# Binder notebook: an arginine-centered site on a mycobacterial DUF5666 domain

The most distinctive residue of this site is an arginine on the target, ringed by leucine and aspartate side chains from the binder. The target is a DUF5666 domain-containing protein from *Mycolicibacter longobardus*, and the binder is a 66-residue minibinder.

Target sequence: MAASALLLSGCSGSESSTDSSGANGSGSTAGACGKTQLTFTDTFRKQEFVVTDATGMRQPDGYAYALAVGDAPVTFGAHDSDIKAPDGTTYVRLGVGVPYRVGTTIDRRPLEAGEVVPVQGEYGVPGFAVSVFKVGDGGRLTSVGNRDDAAGTVTVTSVGERFCAEVNYSDRYKTVVGTVTADITDTRLR

Starting binder sequence: MSNLEKILKYIAAVIKLDGKATIKSGNKKYSAKKVEDLAKIIIKDNLIDGGFVFVIDADGNIVFQL

The arginine is R101 of the target. In the starting design, the binder's L17 and D18 (helix 1) and D57 and D59 (a loop) all lay against it. Nearby, binder Y10 rested on target Y123, while F52, F54 and Q65 covered the strands around target R93 and F133. Every structure and every outcome here was computed by a prediction model; no assay was run.

## F52T + N61H

Two loop replacements, F52T and N61H, opened the series. Together they are expected to enhance affinity, and this design became the parent. F52 had packed on target F133, L141 and S143. T52 kept F133 and S143 and added a side-chain hydrogen bond to S131. H61 kept N61's hydrogen bond to T187 and widened its packing to P60 and T187. Binder N27, unchanged, now bonded to the backbone of G139 and L141. A small polar residue probably suits the serines near position 52, though the two replacements were not separated.

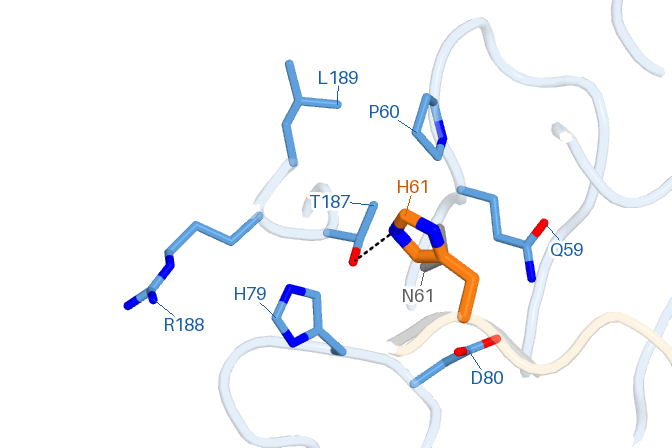
Close-up of N61H near target Q59, P60 and T187, with the old side chain gray, the new one orange and the target blue. These views use one predicted model apiece and draw its polar contacts as dashes; the text follows the consensus of the predictions, so the two can differ.

## G51E + F54L + F64L + Q65D

This design combined G51E in a loop with F54L, F64L and Q65D on the strands. It is expected to reduce affinity greatly, so the parent stayed. In the parent, F54 packed on target R93 and F133, F64 packed on Q120, and Q65 bonded to R93 and S131. The model gave no trustworthy pose for the variant, so its new contacts cannot be read. Losing two aromatic rings at once may have weakened the packing, but no single replacement can be blamed.

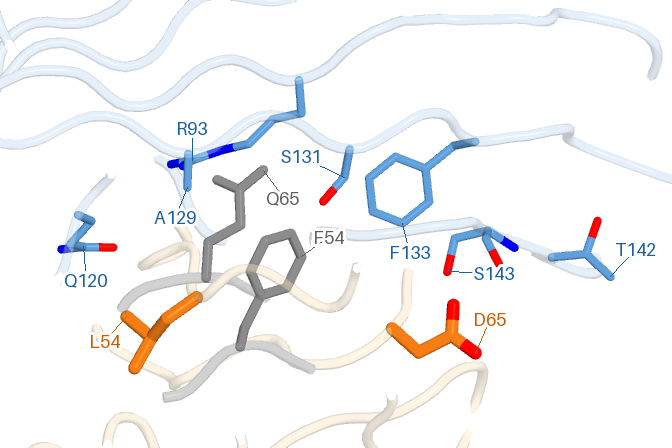
Close-up of Q65D and F54L, laid onto the earlier design's pose, near target R93, S131 and F133.

## S2N + T52H

S2N, near the start of the chain, was paired with T52H. Reduced affinity is expected, and the parent was kept. S2 had no steady contact, and N2 only grazed target D148. H52 still packed on F133 and S143 and bonded to S143, but T52's hydrogen bond to S131 was gone, as was N27's bond to G139. The larger ring probably fitted less neatly among these polar partners.

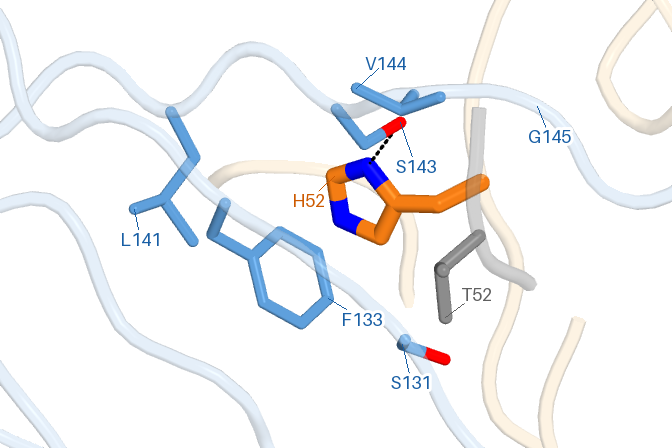
Close-up of T52H near target S131, F133 and S143.

## D49G + T52S + F54W + Q65M

Four replacements came together: D49G and T52S in loops, F54W and Q65M on strands. The design is expected to reduce affinity, and the parent remained in place. S52 preserved T52's bonds to target S131 and S143. W54 gained a bond to S131 but left R93. M65 packed on R93, A129 and V130, yet Q65's side-chain bonds to R93 and S131 disappeared. Methionine is a poor substitute for glutamine's polar amide, which may account for part of the loss.

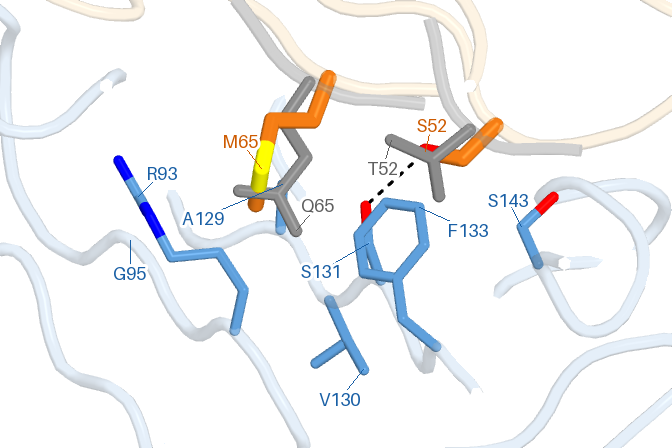
Close-up of Q65M and T52S near target R93, A129, S131 and S143.

## Y10R + L17R + N27K + I62N

Y10R and L17R altered helix 1, while N27K and I62N altered loops. A large drop in affinity is expected, and the parent did not change. Y10 had packed on target V102 and Y123, L17 on R101, and I62 on D80, S81 and R93; N27 had bonded to the backbone of G139 and L141. No reliable pose was predicted for the variant. L17R would bring a second positive charge toward R101, a likely source of repulsion, though three other replacements changed with it.

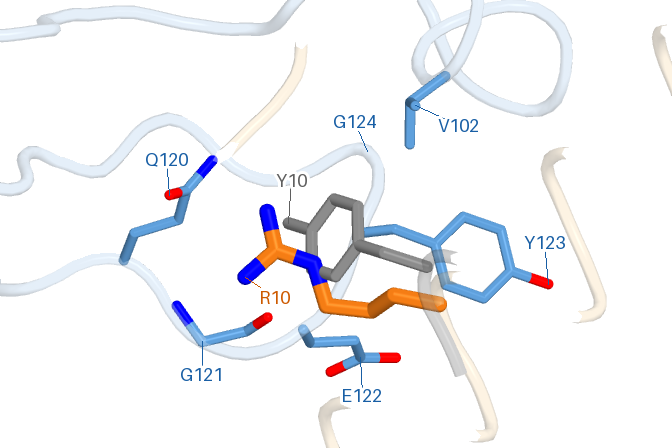
Close-up of Y10R, laid onto the earlier design's pose, near target V102, E122 and Y123.

## G51K + T52R

Here two neighboring loop residues were replaced, G51K and T52R. The pair is expected to reduce affinity greatly; the parent carried on. G51 had only brushed target S143 and G145, while T52 was bonded to S131 and S143 and packed on F133. The variant's pose could not be trusted. Two long, charged side chains may simply have been too bulky where small residues had sat.

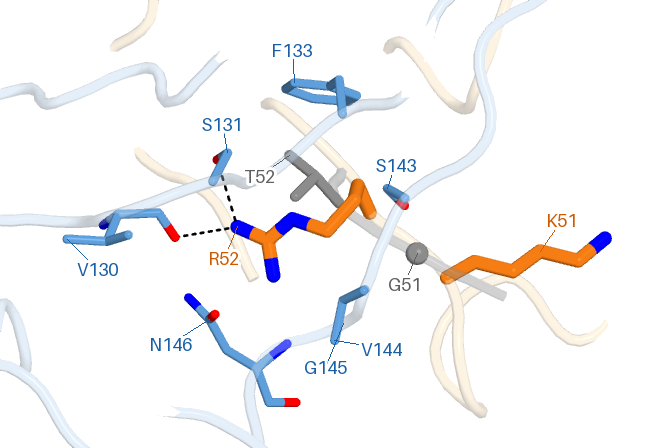
Close-up of T52R and G51K near target S131, F133, S143 and G145.

## S2V + D57E

S2V was tried with D57E, a loop replacement that kept the negative charge but lengthened the side chain. Greatly reduced affinity is expected, leaving the parent as it was. D57 had packed on target R101 and formed a salt bridge with it; S2 had touched nothing steadily. With no dependable pose, the contacts do not explain so large a loss. The extra length at 57 is one possibility.

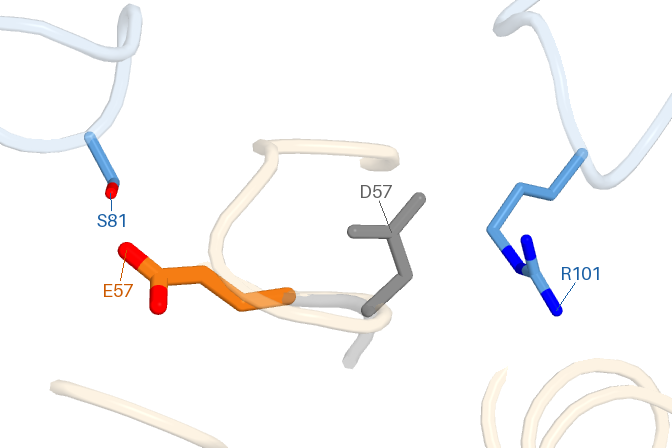
Close-up of D57E, laid onto the earlier design's pose, near target S81 and R101.

## I62M + L66V

Two hydrophobic replacements, I62M in a loop and L66V at the chain end, are together expected to reduce affinity. The parent was retained. M62 kept the backbone hydrogen bonds to target Q59 and D80 and still packed on S81 and R93, but lost its packing on D80. V66, like L66, made only marginal contact. Methionine's more flexible side chain may fill this spot less well, although the visible change was small.

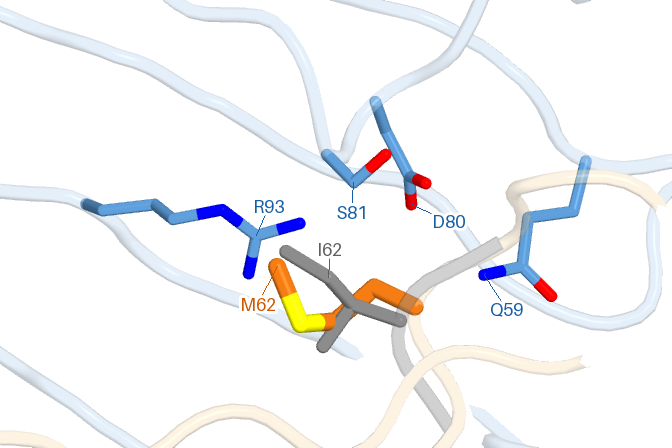
Close-up of I62M near target Q59, D80, S81 and R93.

## A13L + D59E + I62L + V63F

A13L in helix 1 joined three replacements near the chain end: D59E, I62L and V63F. This design is expected to enhance affinity, and it became the new parent. L13 packed on target Y123, as A13 had. E59 lost D59's salt bridges to R101 and R190 but kept the backbone bond to H79. L62 held its backbone bond to D80 and its packing on R93. F63 left P99 and V102 for Y123, and Y10 gave up V102 and its bond to E122. Elsewhere, K24 and K29 gained salt bridges to D82. More hydrophobic surface against Y123 may have helped, but the four contributions cannot be divided.

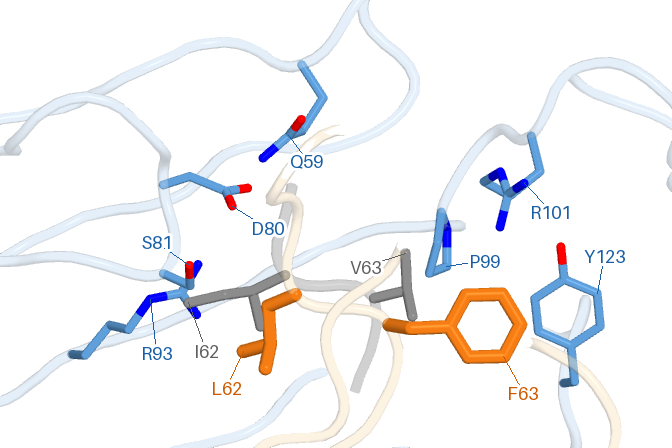
Close-up of I62L and V63F near target D80, R93, P99 and Y123.

## I42L + T52R

I42L in helix 2 accompanied T52R in the loop. Affinity is expected to fall greatly, and the parent was unchanged. I42 had no steady target contact. T52 packed on target F133 and bonded to S143 and G145. The variant's pose was unreliable. As in the earlier design carrying T52R, a long charged side chain probably fitted poorly here.

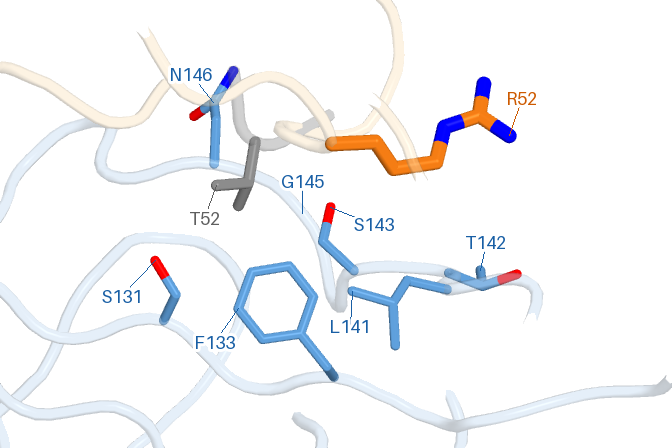
Close-up of T52R near target F133, S143 and G145.

## N27F + E59Y

Two loop positions took aromatic residues, N27F and E59Y. The result is expected to reduce affinity greatly, so the parent stood. N27's side chain had bonded to the backbone of target G139 and L141; E59 had reached H79 through its own backbone. No pose could be relied on. Phenylalanine cannot make N27's side-chain hydrogen bonds, a plausible part of the loss.

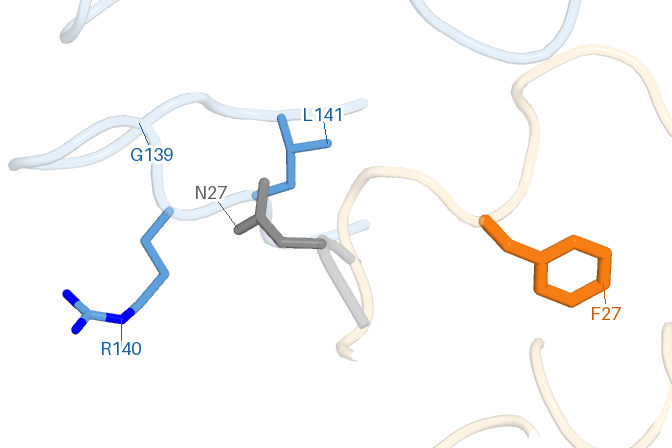
Close-up of N27F, laid onto the earlier design's pose, near target G139, R140 and L141.

## I56L + Q65R

Both replacements, I56L and Q65R, fell on strands. A great reduction in affinity is expected, and the parent was kept. This time the contacts could be read. R65 still packed on target A129 but lost Q65's bond to the backbone of V130 and sat close to R93, another positive charge. L56 merely grazed S81. Y10's bond to G121, K29's salt bridge to D82 and F54's packing on R93 also vanished. Repulsion between R65 and R93 is a likely contributor.

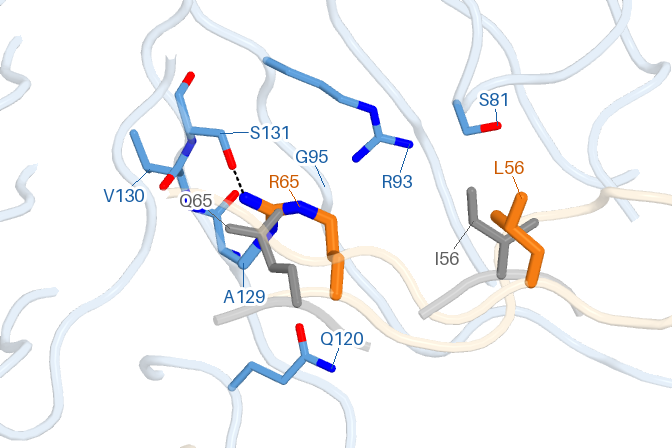
Close-up of Q65R and I56L near target S81, R93, A129 and V130.

## T52F + E59D

T52F and E59D put the starting design's residues back at two loop positions. In this parent, they are expected to reduce affinity greatly, and neither was carried forward. T52 had bonded to target S143 and G145, and E59 to H79 through its backbone. The pose became unreliable. Phenylalanine cannot replace T52's side-chain bond to G145, but that alone does not explain the size of the loss, since F52 had held a readable pose in the starting design.

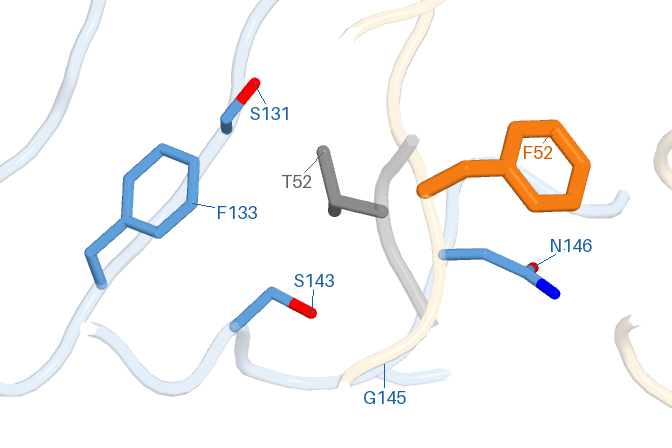
Close-up of T52F near target F133, S143 and G145.

## Y10F + L66K

Y10F removed a single hydroxyl from helix 1, and L66K placed a charge at the chain end. The pair is expected to reduce affinity greatly, and the parent held. Y10 had packed on target Y123 and bonded to the backbone of G121 and Y123; L66 had lightly touched N146 and R147. No sound pose emerged. Without its hydroxyl, residue 10 could not make those bonds, which may matter, though L66K was never tested apart.

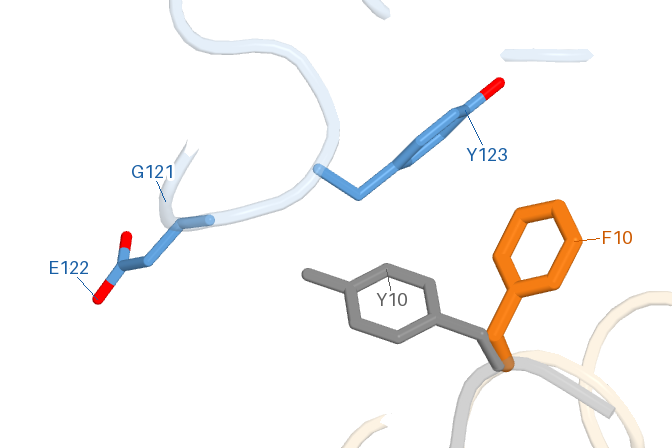
Close-up of Y10F, laid onto the earlier design's pose, near target G121, E122 and Y123.

## Y10R + I48V + F63G + Q65R

The replacements were Y10R, I48V, F63G and Q65R. Again affinity is expected to drop greatly, and the parent was not replaced. Y10 and F63 had both packed on target Y123, I48 had bonded to N146 through its backbone, and Q65 had bonded to the backbone of V130. The model offered no credible pose. Removing two aromatic side chains from around Y123 probably cost packing, but the four changes remain entangled.

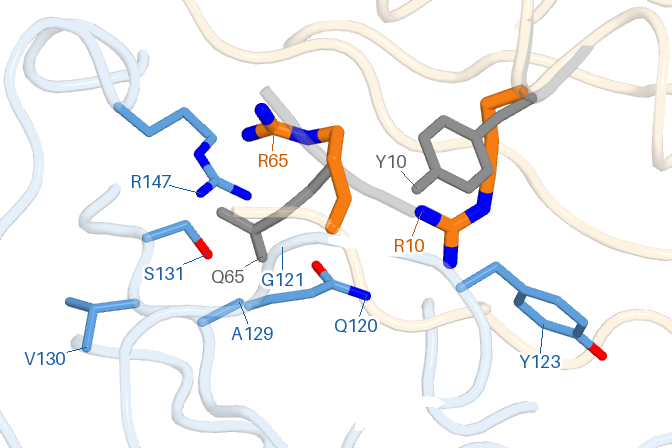
Close-up of Q65R and Y10R, laid onto the earlier design's pose, near target Y123, A129 and V130.

## Final design

The overall best was the parent carrying F52T, N61H, A13L, D59E, I62L and V63F. Compared with the starting design, it is expected to enhance affinity greatly, and its predicted interface is confident.

Final binder sequence: MSNLEKILKYIALVIKLDGKATIKSGNKKYSAKKVEDLAKIIIKDNLIDGGTVFVIDAEGHLFFQL

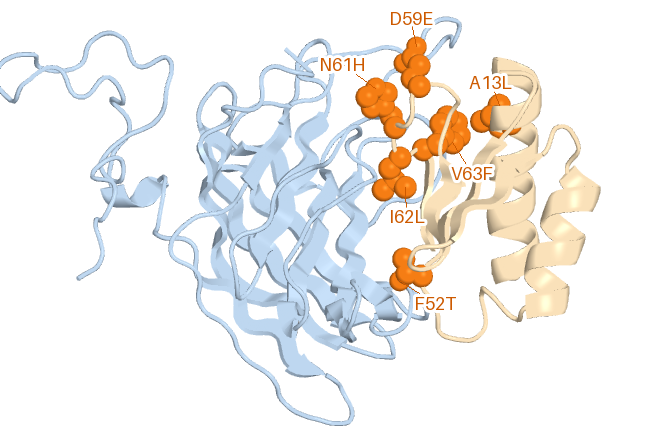
The whole final complex, with the target pale blue, the binder pale orange and the side chains that differ from the start shown as orange spheres.

## What this target wants from a binder

The predictions favor acids beside target R101: D18 and D57 both form salt bridges there, with L17 packed alongside. Positive charge at 17 is best avoided. The salt bridge from D59 seems dispensable, since the better design lost it.

Around target Y123, they favor tyrosine at 10, leucine at 13 and phenylalanine at 63. Both Y10F and Y10R appeared only in losing designs. Lysines at 24 and 29 suit target D82.

Near target F133, S143 and G145, position 52 favors small, polar threonine; histidine, arginine and phenylalanine all came with losses, as did serine, in a crowded set of changes. N27 is worth keeping for its side-chain bonds to the backbone of G139 and L141.

By target R93, the predictions favor phenylalanine at 54, leucine at 62 and neutral, polar glutamine at 65. Arginine at 65 is the clearest thing to avoid, because it faces a like charge. Most replacements were tested in combination, so these preferences are leads rather than settled rules.